The surface this nanobody covers is a patch of β-strands and neighboring loops, mixing aromatic, aliphatic and charged side chains, on a ubiquitin-like domain-containing protein from Paramecium. Every structure here is predicted, and every verdict on binding is computed from it rather than measured.

The target sequence, possibly one domain of the protein: MNQRFKCCTNESIQDRFTIIVENHENDRDYIEVTLNEKIFDVKKRIFNQQINPAKSQLYFKRTKLQNDQTIKDCQLKQDSMVYIIYGDNISE

The starting nanobody: QVQLQESGGGLVQAGGSLRLSCAASGTLDDVLIEGWYRQAPGKEREFVAAIILTTDTVYADSVKGRFTISRDNAKNTVYLQMNSLKPEDTAVYYCAVPEPSDPTDRFTDYWGQGTQVTVSS

Numbering runs sequentially along each chain, not by an antibody scheme. Each mutant is made from, and compared with, the best design so far, called the incumbent.

Does L53I+D56N leave predicted affinity intact? In the binder's CDR2 loop, Leu53 rests on target Tyr59 and Asp56 on target Ile90. No, it drops, and the mutant cannot be placed reliably on the target. Even conservative mutations alter branching or charge, and either could be responsible.

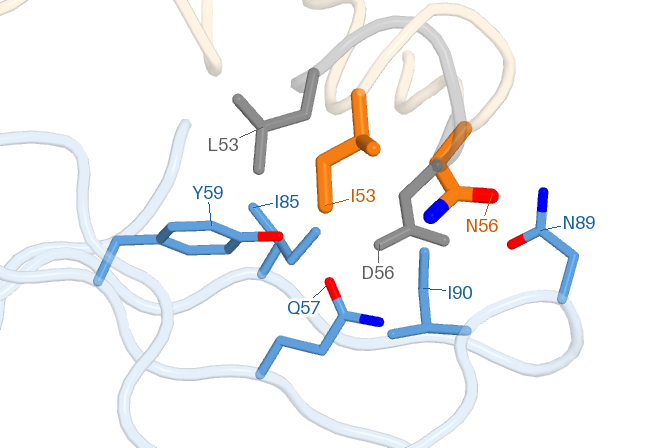
L53I+D56N is shown near target Tyr59 and Ile90, with old side chains gray, new ones orange and target residues blue. Here and below, any dashes link polar atoms that lie close in one sampled model; the description keeps to bonds found in a majority of the models.

Will L53V+T104H let the binder engage more strongly? It shortens the same leucine and replaces CDR3's Thr104, which grazes target Met81. No, modelled binding is weaker. Again no dependable pose emerges, so there are no contacts to explain the loss.

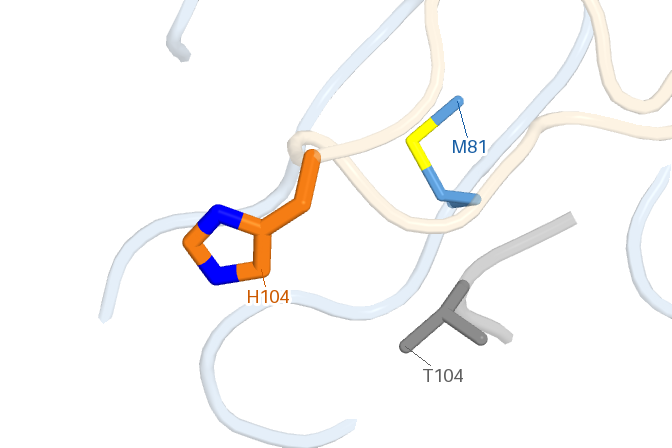
T104H is overlaid on the earlier pose beside target Met81.

Can you say whether D56P+P98K raises binding? Binder Asp56 lies against target Ile90, while Pro98 in CDR3 has no steady partner. It does, by prediction, and this mutant becomes the incumbent. Lys98 forms a salt bridge with target Glu22 and leans on target Tyr83, while Pro56 makes only glancing contacts. The pose shifts, bringing binder Leu53 onto target Arg62 and pairing the backbones of binder Thr57 and target Ser91. Lysine's charged tip and hydrocarbon stem plausibly suit an acid beside an aromatic ring, though neither mutation is tested alone.

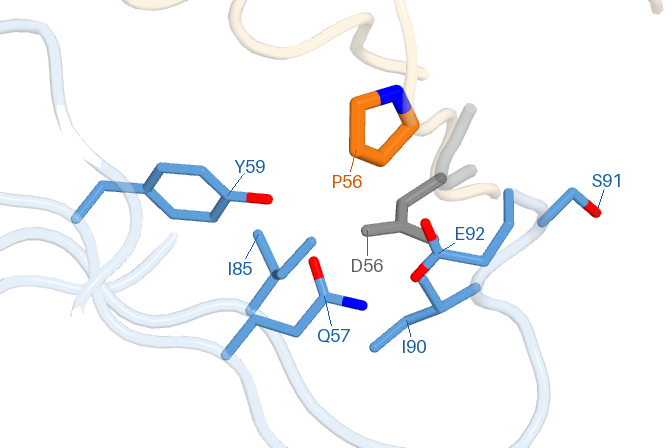
D56P appears among target Tyr59, Ile85, Ile90 and Ser91.

Does affinity survive L53Y+R106G? Binder Leu53 touches target Tyr59 and Arg62, and CDR3's Arg106 pairs with target Asp79 while lying on target Met81. No, predicted affinity falls. Tyr53 keeps only the arginine contact, Gly106 merely brushes the methionine, and binder Asp105 loses its bonds to target Lys77 and Ser80. Glycine may loosen the loop as well as remove a salt bridge.

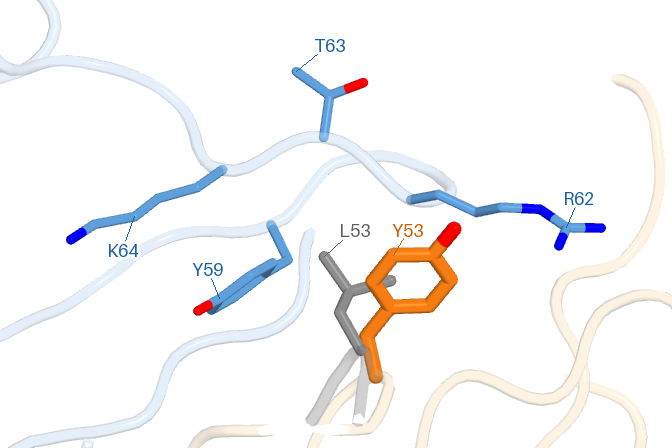
L53Y is shown with target Tyr59 and Arg62.

Will L32I+L53W+T57I strengthen engagement? Leu32, in CDR1, shares target Tyr59 with binder Leu53, and binder Thr57 makes the backbone bond to target Ser91. No, computed binding is far weaker. Ile57 finds target Ile85, but Ile32 has no lasting contact and Trp53 only skims target Arg62. Losing both leucines from the target's tyrosine is a likely cost.

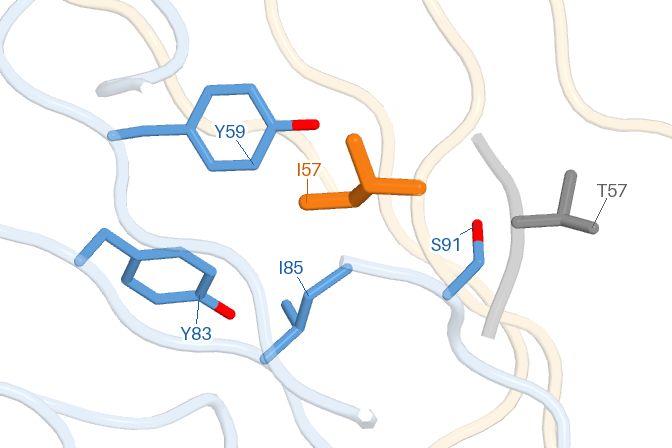
T57I is drawn with target Tyr59, Tyr83, Ile85 and Ser91.

Would you say P56H+T57L+F107Q raises binding? Binder Pro56 touches lightly, Thr57 bonds to target Ser91, and CDR3's Phe107 covers target Met81, Val82 and Tyr83. It doesn't; it lowers predicted binding. In a shifted pose, His56 hydrogen-bonds to the backbone of target Asn89, but Leu57 and Gln107 hold nothing steadily. Polar glutamine is probably a poor substitute for a ring on that hydrophobic patch.

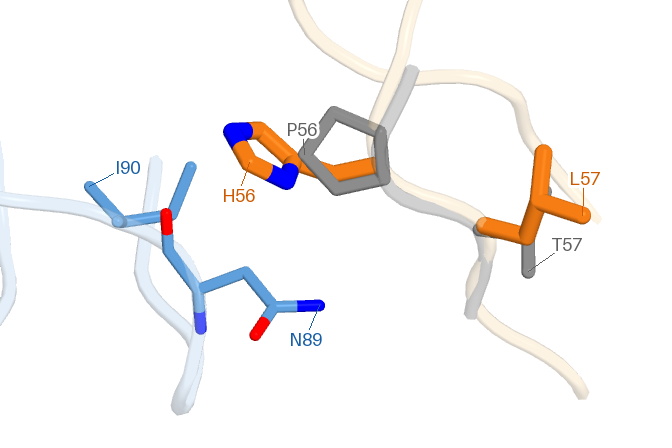
P56H+T57L is shown near target Asn89 and Ile90, with the old binder overlaid on the new pose.

Does L32E+D105Y preserve affinity? Binder Leu32 sits on target Tyr59. CDR3's Asp105 forms salt bridges with target Lys61 and Lys77, hydrogen-bonds to target Ser80, and pairs backbones with target Met81. No, predicted affinity drops sharply, and no trustworthy pose remains. Tyrosine cannot balance two lysines, and glutamate puts a charge at a hydrophobic contact, so both may hurt.

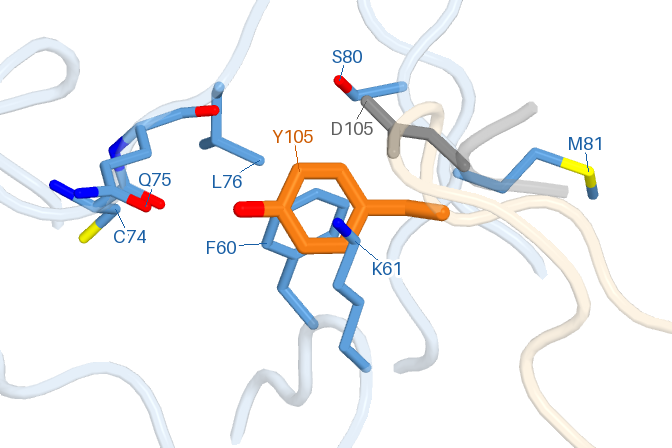
D105Y is overlaid on the earlier pose near target Phe60, Lys61, Ser80 and Met81.

Will T57N alone tighten the binder's hold, given that Thr57 meets target Ser91 through its backbone? No, the modelled hold is weaker. Asn57 has no steady contact, and binder Tyr59, Asp61 and Lys64 lose hydrogen bonds to target Asn89. Threonine may help set the local backbone shape, which would let a side chain matter without touching the target.

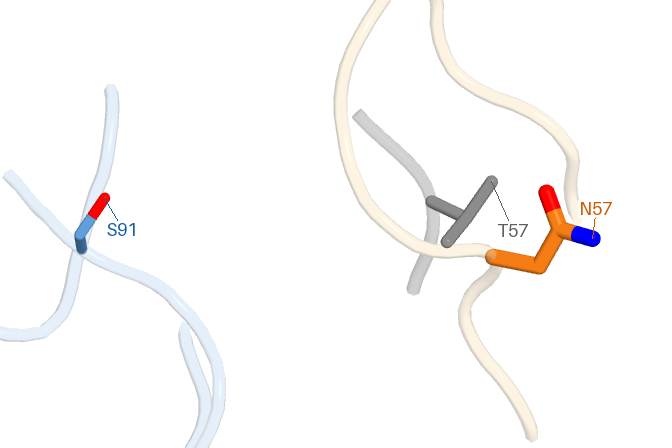
T57N is shown beside target Ser91.

Can you tell whether I33Y raises binding? Ile33, in CDR1, rests against target Tyr83. It doesn't; computed binding declines. Tyr33 keeps that contact and adds target His24, but hydrogen bonds to target Ser91 and Asn89 disappear elsewhere. The larger ring may be too bulky for the binder to seat well.

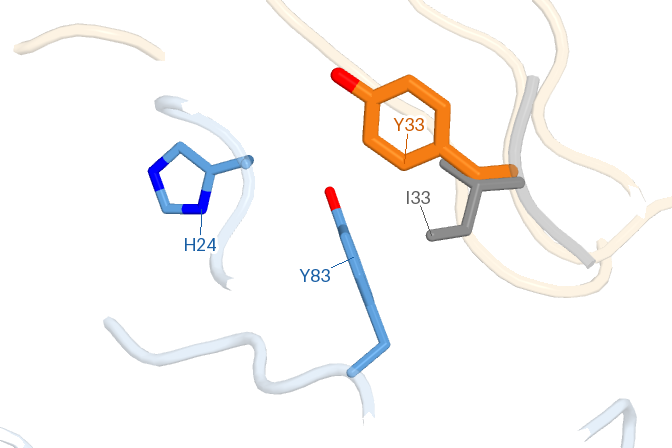
I33Y appears with target His24 and Tyr83.

Does L32R+L53A+P56N leave affinity intact? Both binder leucines lie on target Tyr59, Leu53 also meets target Arg62, and Pro56 makes only light contacts. No, predicted affinity falls steeply. Asn56 reaches target Ile90 and binder Asp29 gains a salt bridge to target Arg62, but Arg32 and Ala53 have no stable partners, and binder Ile52 leaves target Tyr59 too. Uncovering that ring probably outweighs the gains.

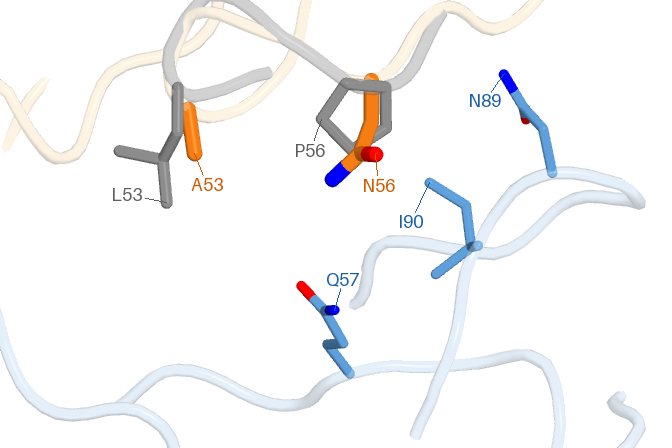
L53A+P56N is shown with target Gln57, Asn89 and Ile90, the old binder overlaid on the new pose.

Will I33A, which trims the binder's isoleucine on target Tyr83, let it engage more strongly? Yes, more strongly in the model, and this mutant is the new incumbent. Ala33 still touches the tyrosine, while binder Phe47 gains target Glu25 and binder Pro56 settles on target Ile85. A small side chain seems to let the surfaces fit better. The hydrogen bonds lost with I33Y vanish here too, although binder Thr57 gains one to target Asn89, so their loss alone is a poor guide.

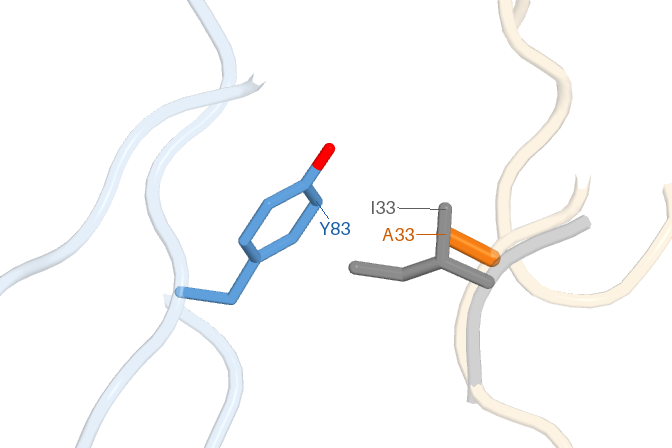
I33A is drawn beside target Tyr83.

Would you say T104S raises binding? Binder Thr104 now has no lasting contact with the target. It doesn't; predicted binding is about flat, and the incumbent stays. Ser104 is equally unengaged, so the missing methyl group appears to matter little.

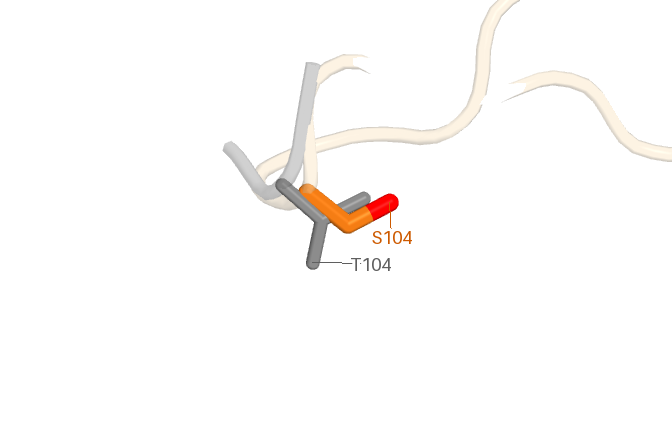
T104S is shown with no target residue near enough to draw.

Does D30N+T55E+D109T leave affinity unchanged? In the binder, CDR1's Asp30 grazes target Arg62, CDR2's Thr55 has no steady partner, and CDR3's Asp109 sits near the similarly negative target Glu22. No, predicted affinity actually increases, and this mutant takes over as incumbent. Asn30 still grazes the arginine, Glu55 stays free, and Thr109 lightly touches target Glu22, while binder Asp105 gains packing against target Lys77 and Ser80. Relief of repulsion between two acids is a plausible reason, but no mutant separates the three mutations.

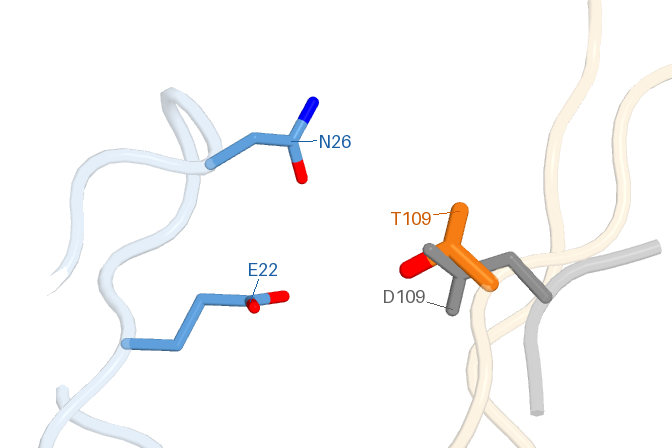
D109T appears with target Glu22 and Asn26.

Will P100I+D102P strengthen engagement? In CDR3, Pro100 rests on target Lys61, and Asp102 has no regular contact. No, computed binding weakens. Ile100 touches target Lys61 and Arg62 and Pro102 stays unengaged, but binder Leu32 slips off target Tyr59 and binder Asp105 off target Phe60. Moving a proline may reshape the loop.

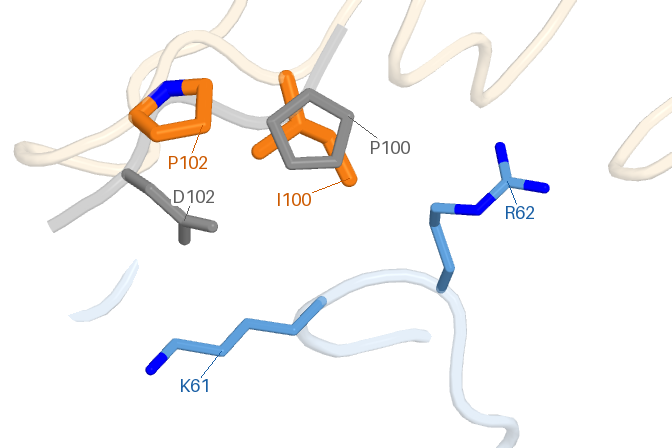
P100I+D102P is shown near target Lys61 and Arg62.

Can you say whether E99Q+P100I raises binding? It replaces the same proline along with binder Glu99, which holds nothing on the target steadily. It doesn't; it lowers predicted binding. Gln99 finds no partner and Ile100 keeps target Lys61, yet binder Asp105 again leaves target Phe60. Both isoleucine mutants lose, suggesting that proline's rigidity helps here, though P100I is never tested alone.

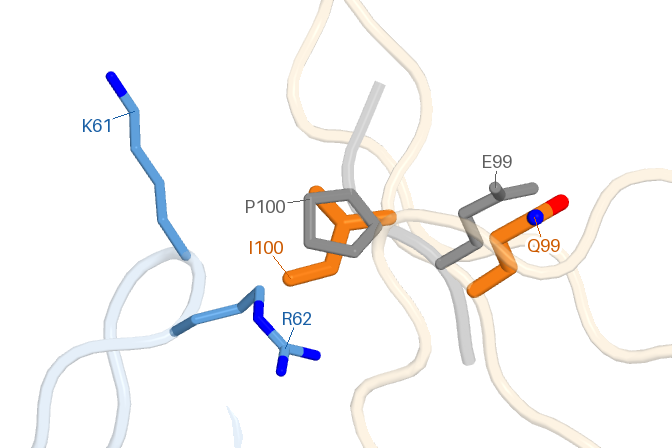
E99Q+P100I is drawn with target Lys61 and Arg62.

Does R106A+F107M preserve affinity? Binder Arg106 forms a salt bridge and a hydrogen bond with target Asp79, and binder Phe107 spans target Glu22, Met81, Val82 and Tyr83. No, modelled affinity drops. Ala106 only brushes target Met81, and Met107 retains just target Tyr83. The lost charge pair and the reduced coverage may both contribute.

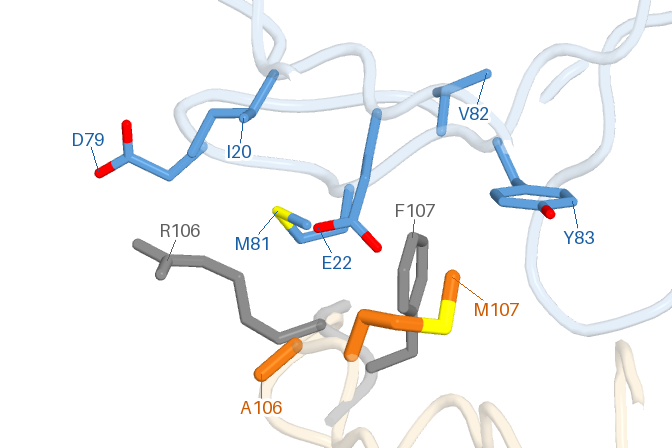
R106A+F107M appears among target Glu22, Asp79, Met81, Val82 and Tyr83.

The best design overall carries D30N+I33A+T55E+D56P+P98K+D109T. It is predicted to bind far better than the starting nanobody, with a confidently modelled interface.

Its sequence: QVQLQESGGGLVQAGGSLRLSCAASGTLDNVLAEGWYRQAPGKEREFVAAIILTEPTVYADSVKGRFTISRDNAKNTVYLQMNSLKPEDTAVYYCAVKEPSDPTDRFTTYWGQGTQVTVSS

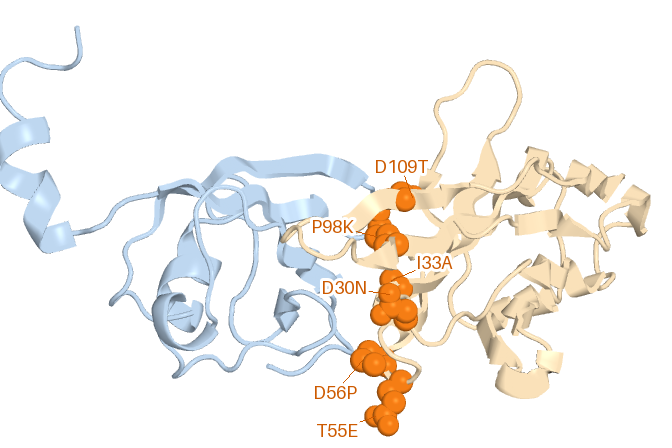
The final complex shows the target in pale blue and the binder in pale orange, with mutated side chains as orange spheres.

What does this target want from a binder? The predictions favor a hydrophobic center, with binder Leu32, Ile52 and Leu53 on target Tyr59, an aromatic Phe107 across target Met81, Val82 and Tyr83, and a small residue at binder position 33. Around it they favor complementary charges in CDR3: Lys98 for target Glu22, Asp105 for target Lys61 and Lys77, and Arg106 for target Asp79. Binder Thr57 and Pro100 seem worth keeping, perhaps for loop shape.

They disfavor a bulky ring at binder position 33, replacement of either leucine, loss of the CDR3 salt bridges, and probably an acid at binder position 109. Of these preferences, only those at positions 33 and 57 rest on single mutations; the rest are inferred from contacts and combined mutants.